The target was an N-acetylmuramoyl-L-alanine amidase domain-containing protein from Bacillota.

Target sequence: MDKRIMTLDEIGTRLEAARGRIDRIYCHWTGAPYQLVECLAYHVVIDRGGYCHVIHEDFTECLAHTWHRNSRSIGVALACCRDACCYYDAPSGVDLGCEPPTEAQVEALAMFCARAVEELGLSVADIYTHAEMAAFDGYGIGSGDPDMRWDLLYVPDYGDGGRLVPGGELIRGKTKYYRKQRSGLLCL

Starting minibinder, the first template: RRSKVQQELDRALSDKGGGGYTPEQIFLLHKAVYNDSQIQSFRIGIRKAKAELKRVPSGSEEAENDRVDIAEFKRQLPKAIKAFNETLREYN

Backbone model:
């Protein structure tokens, strides 16, 4: 297992090597302090400044990040959300605590996902949050499951004053934007 | 049922910024809580996967996913226990 900070170009080389063997990207948070990046369940952990720590540089390695969905998938986590808690599934029903996802983390995650879908031959539709899979598979908020998950159910939209929005939709939308930017289809 | 590390972290945080606790001690408590939660998650995951495996056809997609999960949880569990114990030693 290798843990190091890599640029998106360095990550892209490793992603290209995994092409054809990865079908999905699952996005997480650690639920731990910003400074805790040594989280072995994920291929990549993005620190508070938006730097990608590659925990397992072989992206085809099966890891324990998403119950029933660990095969042929990449787990990427934001190091954030210590002390996050929830009451119900709505923006008003959650508290991301004092260490919410930073703008740098949200943008870096979208840039990582944009590079990943390009190199792996996937689309933005292959990107999910753990919260989305938990809800779909019956262990989300309100399920009564002893290992309930709601990672990135809501994320601050820094383009809209930090208002909490559905994280999966925000991440996929920003990923689409960065995909167009890389392809030269966007005039900036 | 709160763990001892969670109780200690709650105590550290309830004293309005950890009176009598250093920032490093608070960080190590958070790390221990994270490691403990991983241990519990893997144990729960093994139990759930084994229970489902008994209920589904042996050739089903669900059964294969359960076998993969059990193997991976069993592989990672000792690493999480080691990380937890190392964190406690450093805290003490």
């Amino acid at each position: 297992m290798d843990k190091r900070i890599m640029t998106l170009d360095e990550i892209g080389t490793r992603l290209e090597a995994a092409r054809g063997r990865i079908d999905r990207i699952y996005c997480h948070w650690t639920g731990a302090p910003y400074q805790l990046v040594e989280c072995l369940a994920y291929h990549v952990v993005i620190d508070r400044g938006g730097y990608c720590h590659v925990i397992h540089e072989d992206f085809t390695e099966c890891l324990a990040h998403t119950w029933h969905r660990n095969s042929r998938s990449i787990g990427v986590a934001l190091a954030c959300c210590r002390d996050a808690c929830c009451y119900y599934d709505a923006p008003s029903g959650v508290d991301l605590g004092c260490e919410p996802p930073t703008e740098a983390q949200v943008e870096a995650l979208a840039m990582f996902c944009a590079r990943a879908v390009e190199e792996l031959g996937l689309s933005v539709a292959d990107i999910y949050t753990h919260a989305e899979m938990a809800a779909f598979d019956g262990y989300g908020i309100g399920s009564g499951d002893p290992d309930m998950r709601w990672d990135l159910l809501y994320v601050p939209d820094y383009g809209d004053g930090g208002r909490l929005v559905p994280g999966g939709e925000l991440i996929r939308g920003k990923t689409k934007y960065y995909r167009k930017q890389r392809s030269g289809l966007l005039c900036l | 049922r709160r763990s001892k590390v969670q109780q200690e972290l709650d105590r550290a945080l309830s004293d309005k910024g950890g009176g009598g606790y250093t920032p490093e001690q608070i960080f190590l408590l958070h790390k221990a809580v994270y490691n403990d939660s991983q241990i519990q998650s893997f144990r729960i995951g093994i139990r759930k996967a084994k229970a489902e495996l008994k209920r589904v056809p042996s050739g089903s997609e669900e059964a294969e996913n359960d076998r993969v999960d059990i193997a991976e949880f069993k592989r990672q569990l000792p690493k999480a226990i080691k990380a937890f114990n190392e964190t406690l030693r450093e805290y003490n």

All structures and binding effects described here were computed, not measured.

The first variant changed binder Ser41 to Tyr in helix 2 and Glu62 to Ser in helix 3. Ser41 had hydrogen-bonded to target Asp147 and Arg149, while Glu62 had grazed target His68. Predicted binding held steady, and the template was kept. Tyr41 only brushed the target and Ser62 made no lasting contact, suggesting that the original hydrogen bonds contributed little.

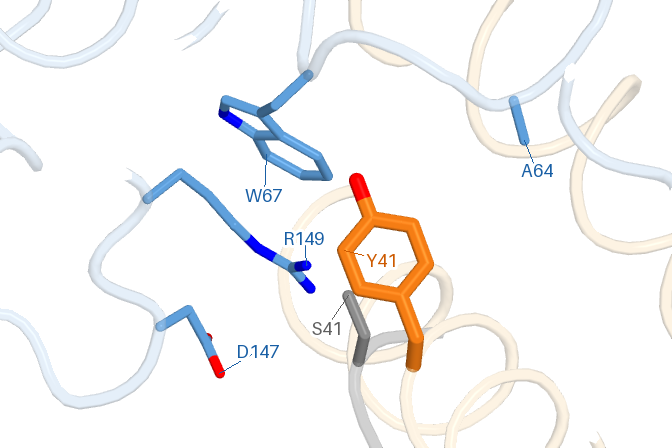
Ser41 to Tyr near target Ala64, Trp67, Asp147 and Arg149, with the old side chain gray, the new one orange and target residues blue. In every panel, a dashed line is a polar contact in that particular model; only those that persist from model to model count as bonds in the text.

Asn65 to His and Asp66 to His altered two helix 3 residues that met target His68, the first by packing and the second by a hydrogen bond. The modelled interaction lost strength against the template. Both histidines made only glancing contacts, and binder Glu52 also lost its hydrogen bond to target His68. A looser hold on that residue probably explained the decline.

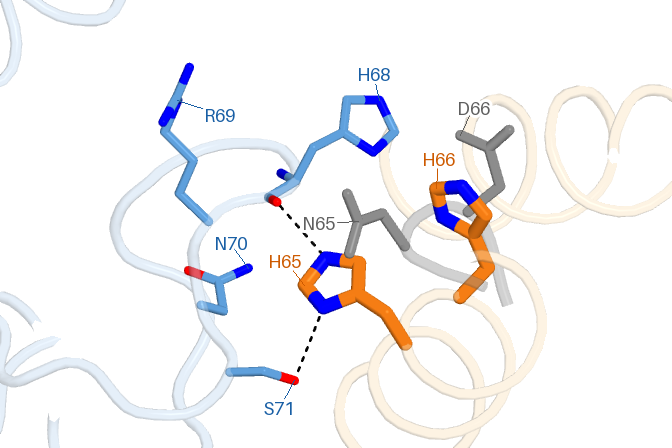
Asn65 to His and Asp66 to His, with target His68, Arg69, Asn70 and Ser71.

Gln38 to Glu in helix 2 came with Phe73 to Asn in helix 3. Gln38 had scarcely reached target Ala41, whereas Phe73 had rested against target Ala64 and Trp67. With both mutations in place, predicted affinity was much higher, and this variant became the template. Binder Glu38 packed against target Cys39 and Leu40 and hydrogen-bonded to the backbone of Leu40 and Ala41, while Asn73 merely skimmed target Ala64. A carboxylate suits exposed backbone NH groups, but removing the bulky ring may also have helped the binder settle. Neither mutation was tested alone.

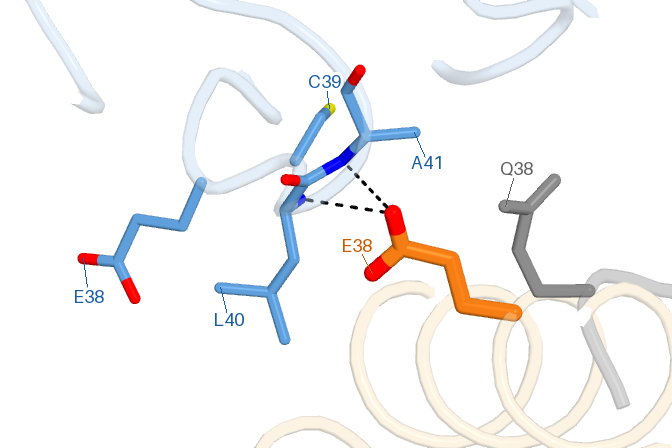
Binder Gln38 to Glu, beside the target's Glu38, Cys39, Leu40 and Ala41.

Phe27 to Tyr and Lys48 to Arg both lay in helix 2. Phe27 had packed against target Gln35 and Leu36, and Lys48 had lain against target Trp67 while salt-bridging Asp147. Binding dropped in the model. The packing survived, but Arg48 paired with target Asp145 instead. Either the broader charged group or the added hydroxyl may have fitted poorly.

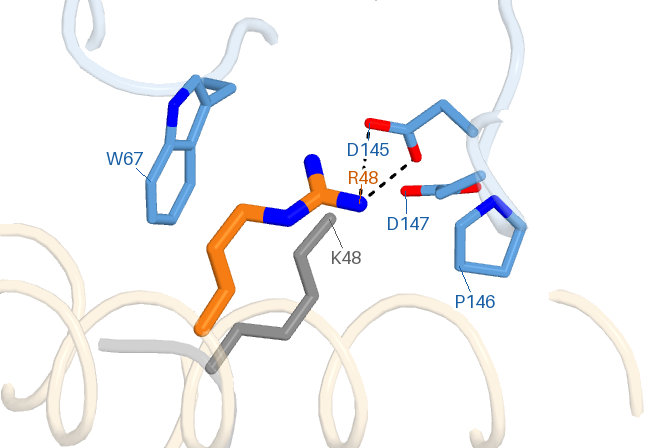
Lys48 to Arg, with target Trp67, Asp145, Pro146 and Asp147.

In helix 3, Asp66 to Phe was paired with Arg75 to Ala. Asp66 had hydrogen-bonded to target His68, and Arg75 had salt-bridged target Glu61 and bonded to the backbone of Cys62. The predicted interaction kept about the strength of the template, which stayed in place. Ala75 lost touch with the target, but Phe66 packed against target His68, and binder Ile44 against target Trp67 and Asp147. New packing may have offset the missing polar contacts.

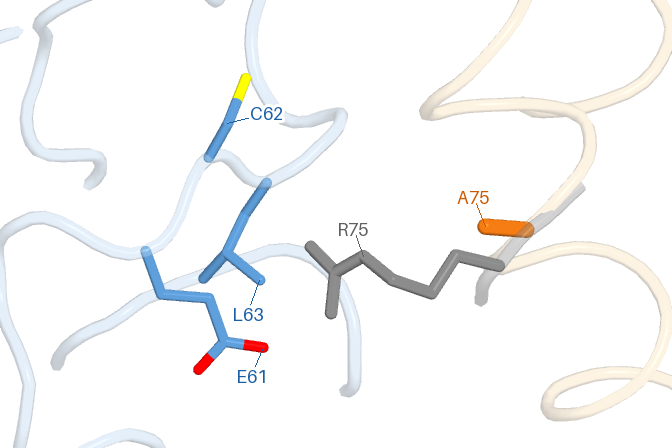
Arg75 to Ala, with target Glu61, Cys62 and Leu63.

Tyr34 to Gln and Lys48 to Asp changed helix 2. Tyr34 had nestled among target Thr30, Ala32, Leu36 and Cys39, and Lys48 had engaged target Trp67 and Asp147. Once both were in the sequence, computed affinity was far lower. The binder shifted, with Gln34 retaining only target Leu36 and Cys39 and Asp48 lying against target His68. Losing the ring's broad surface and bringing an acid near an acidic loop were both plausible causes.

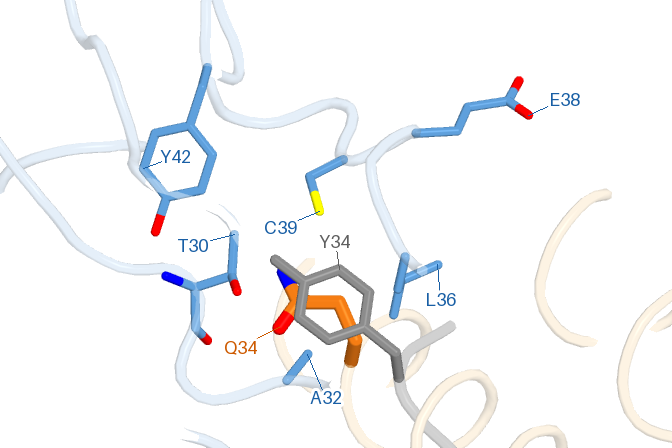
Tyr34 to Gln, among target Thr30, Ala32, Leu36 and Cys39.

Asn65 to His was combined with Val68 to Asp in helix 3. Asn65 had packed against target His68, and Val68 had lightly touched target Cys62 and Ser71. Modelled binding fell sharply. His65 kept the packing and Asp68 hydrogen-bonded to target Ser71, but binder Asp69 lost its contacts with target Trp67 and the His68 backbone. A second carboxylate next to Asp69 may have unsettled it.

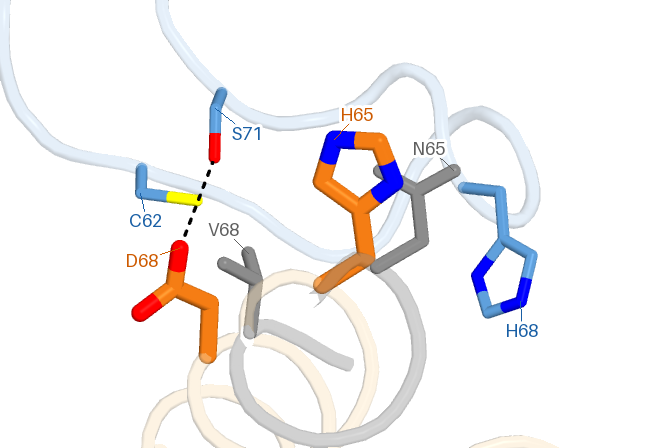
Asn65 to His and Val68 to Asp, with target Cys62, His68 and Ser71.

Asn65 to Leu and Asp66 to Phe put hydrophobic side chains at two binder positions that had contacted target His68. The variant roughly matched the template in predicted strength and was not carried forward. Leu65 grazed target Ser71, while Phe66 packed against target His68. Packing could apparently stand in for the hydrogen bond there.

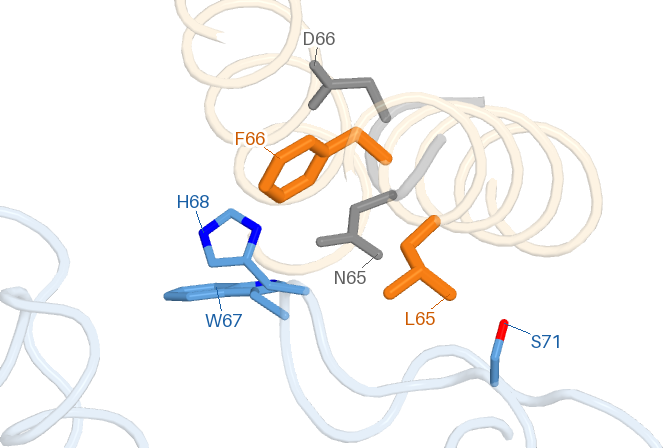
Asp66 to Phe and Asn65 to Leu, with target Trp67, His68 and Ser71.

Binder Phe27 to Ala and Glu38 to Arg replaced the ring on target Gln35 and Leu36 and the carboxylate on the backbone of target Leu40 and Ala41. With these mutations, expected affinity was much lower. Neither new residue held a stable contact, and the binder moved on the target. Arginine is long and cannot accept backbone hydrogen bonds, so it probably suited this loop badly, though the missing ring could have mattered as much.

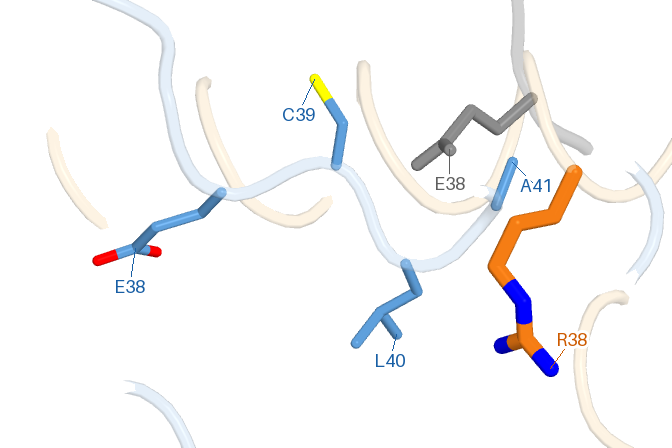
Binder Glu38 to Arg, beside the target's Glu38, Cys39, Leu40 and Ala41.

Ala49 to Met in helix 2 accompanied Arg75 to Phe. Ala49 had sat against target Trp67, and Arg75 had held target Glu61 and Cys62. Predicted binding dropped steeply. Met49 still met the tryptophan, but Phe75 found no steady partner, and binder Glu38 lost its packing on target Cys39 and Leu40. Because alanine had been tolerated at 75, added bulk at either site seemed a likelier cause than the lost salt bridge alone.

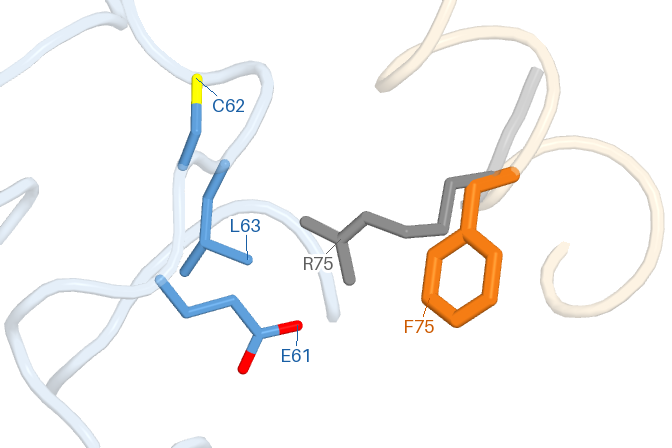
Arg75 to Phe, with target Glu61, Cys62 and Leu63.

Arg75 to Gln and Lys79 to Phe sat a turn apart in helix 3. Arg75 had paired with target Glu61, and Lys79 had brushed target Leu40 and Glu61. The computed interaction was far weaker than the template's. Both replacements made only faint contact, and the salt bridge from binder Lys31 to target Glu38 disappeared. Removing both positive charges near target Glu61 may have cost more than removing one.

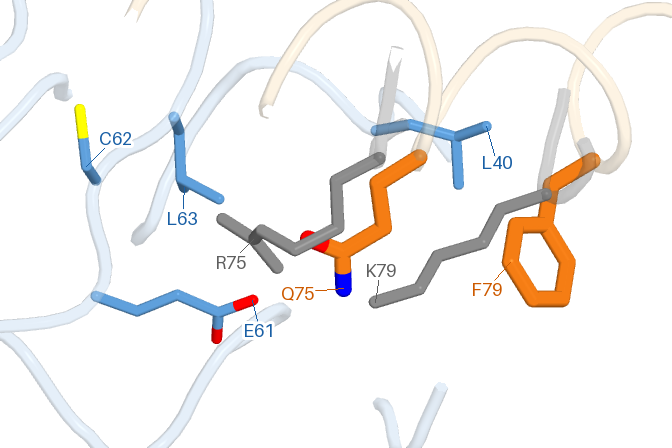
Arg75 to Gln and Lys79 to Phe, with target Leu40, Glu61, Cys62 and Leu63.

Asn65 to Ser came with Ala80 to Leu, also in helix 3. Asn65 had lain against target His68, and Ala80 had just reached target Leu40. With the pair in place, predicted affinity was lower. Each new residue packed against that same partner, but binder Glu38 lost its packing and backbone hydrogen bond at target Leu40. The larger Leu80 may have crowded it away.

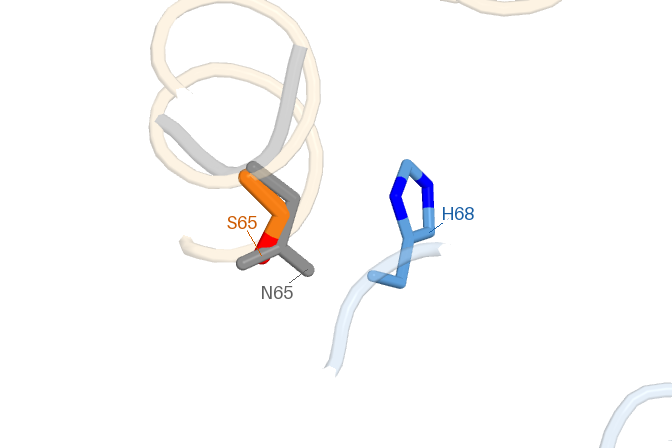
Asn65 to Ser, beside target His68.

Glu72 to Ala and Lys79 to Arg changed helix 3 where Glu72 had packed against target Cys62 and Lys79 had skimmed target Leu40 and Glu61. Binding rose in the model, and this variant became the template. Ala72 kept the packing, Arg79 formed a salt bridge with target Glu61, and binder Val68 settled against target Ser71. The new ion pair and the removal of a nearby negative charge could both have helped.

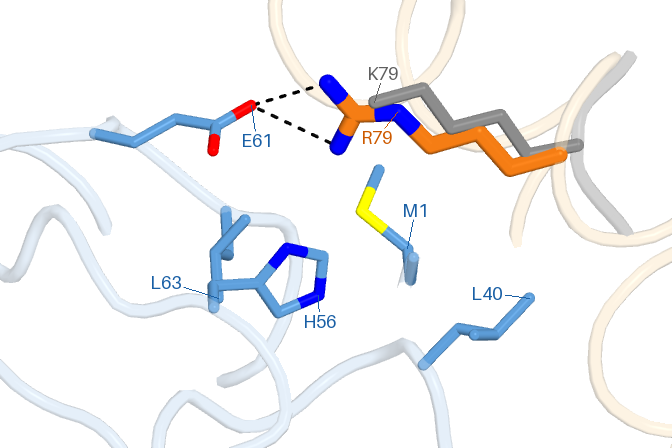
Lys79 to Arg, with target Leu40, His56, Glu61 and Leu63.

Binder Glu38 to Gly was paired with Asp66 to Glu. Glu38 had gripped the target loop from Cys39 to Ala41, and Asp66 had bonded to target His68. The predicted interaction kept its strength, and the template was unchanged. Gly38 made no lasting contact, while Glu66 both bonded to and packed against target His68. Either gains elsewhere compensated, or binder Glu38 mattered less than its contacts implied.

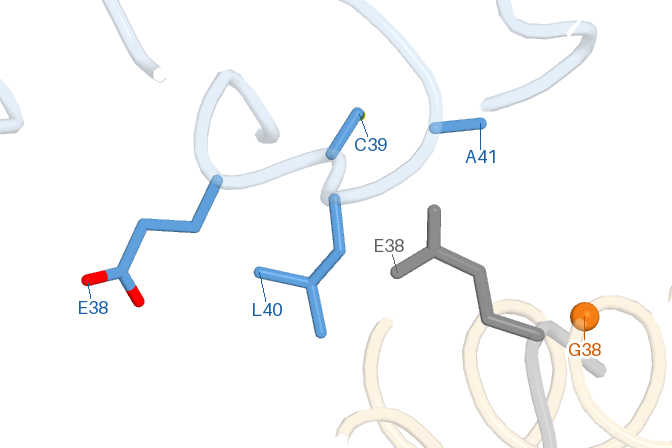
Binder Glu38 to Gly, beside the target's Glu38, Cys39, Leu40 and Ala41.

Ala49 to Ser and Asp66 to Glu altered binder residues that had touched target Trp67 and His68, respectively. Computed affinity was about the same, so the template stayed. Ser49 left the tryptophan and grazed target His68, which Glu66 again engaged. Position 49 appeared to tolerate a small polar residue.

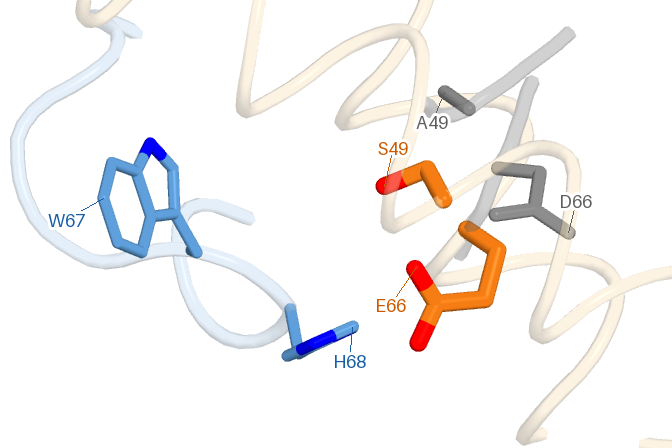
Asp66 to Glu and Ala49 to Ser, with target Trp67 and His68.

Ile44 to Asn in helix 2 joined Ala72 to Tyr in helix 3. Ile44 had only brushed target Asp147, and Ala72 had rested on target Cys62. Modelled binding fell a long way. Asn44 remained marginal, whereas Tyr72 spread onto target Asn70, and binder Asp69 lost its hydrogen bonds to target Asn70 and the His68 backbone. The ring probably displaced Asp69, although a cost from Asn44 could not be excluded.

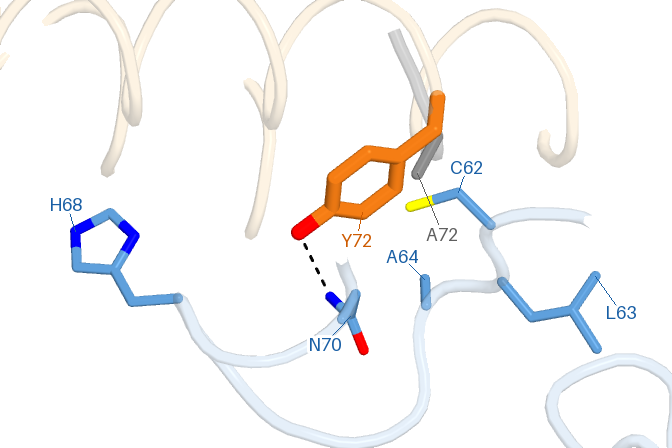
Ala72 to Tyr, with target Cys62, Leu63, Ala64, His68 and Asn70.

Binder Asn65 to Arg and Asp66 to Ser replaced a packing partner and a hydrogen-bond partner of target His68. The predicted interaction was about as strong as the template's, and the variant was not adopted. Arg65 kept the packing, though close to the like charge of target Arg69, and Ser66 made only slight contact. Added packing from binder Glu52 onto target His68 may have made up the difference.

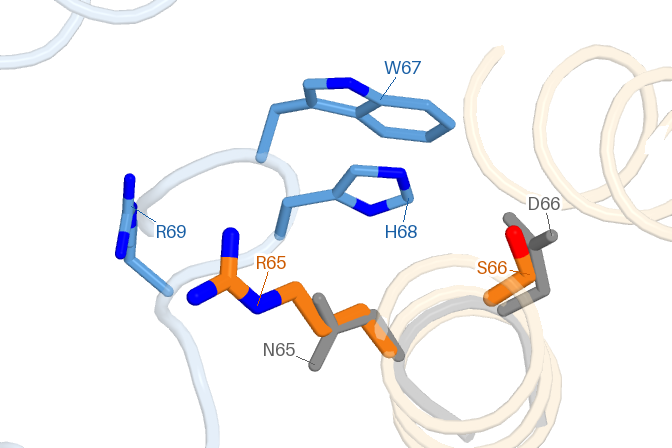
Asn65 to Arg and Asp66 to Ser, with target Trp67, His68 and Arg69.

The best design carried Gln38 to Glu, Glu72 to Ala, Phe73 to Asn and Lys79 to Arg, and was predicted to bind far better than the start.

Final sequence: RRSKVQQELDRALSDKGGGGYTPEQIFLLHKAVYNDSEIQSFRIGIRKAKAELKRVPSGSEEAENDRVDIAANKRQLPRAIKAFNETLREYN

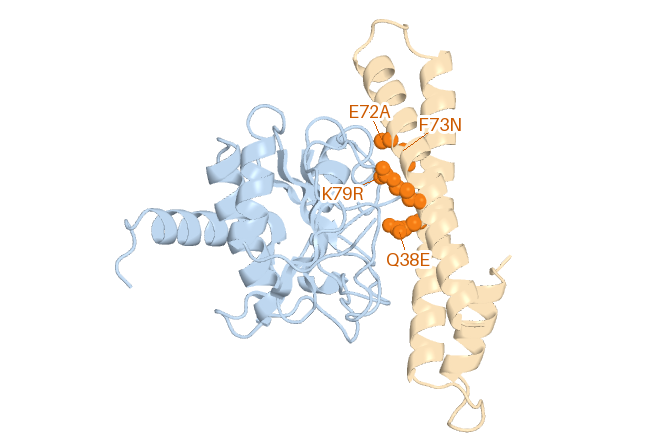
The final complex, with the target pale blue, the binder pale orange and side chains that differ from the start as orange spheres.

Overall, the predictions favored a binder that laid helices 2 and 3 across the target's loops. On helix 2, they favored aromatic Phe27 and Tyr34 around target Leu36, Lys31 opposite target Glu38, Lys48 by target Trp67 and Asp147, and a small residue at 49. Glutamate at binder position 38 suited the backbone of target Leu40 and Ala41, although glycine was tolerated alongside Glu66.

On helix 3, they favored Asp69 bonded to target His68 and Asn70, compact residues at 72 and 73, and positive charge at 75 or 79 facing target Glu61. Binder positions 65 and 66 accepted varied side chains, though both variants with His65 fared worse. As mutations always came in pairs, the features to avoid remained inferences: bulk at binder positions 49, 72 or 80, acids at 48 or 68, arginine at 38, loss of the rings at 27 or 34, and removal of both positive charges near target Glu61.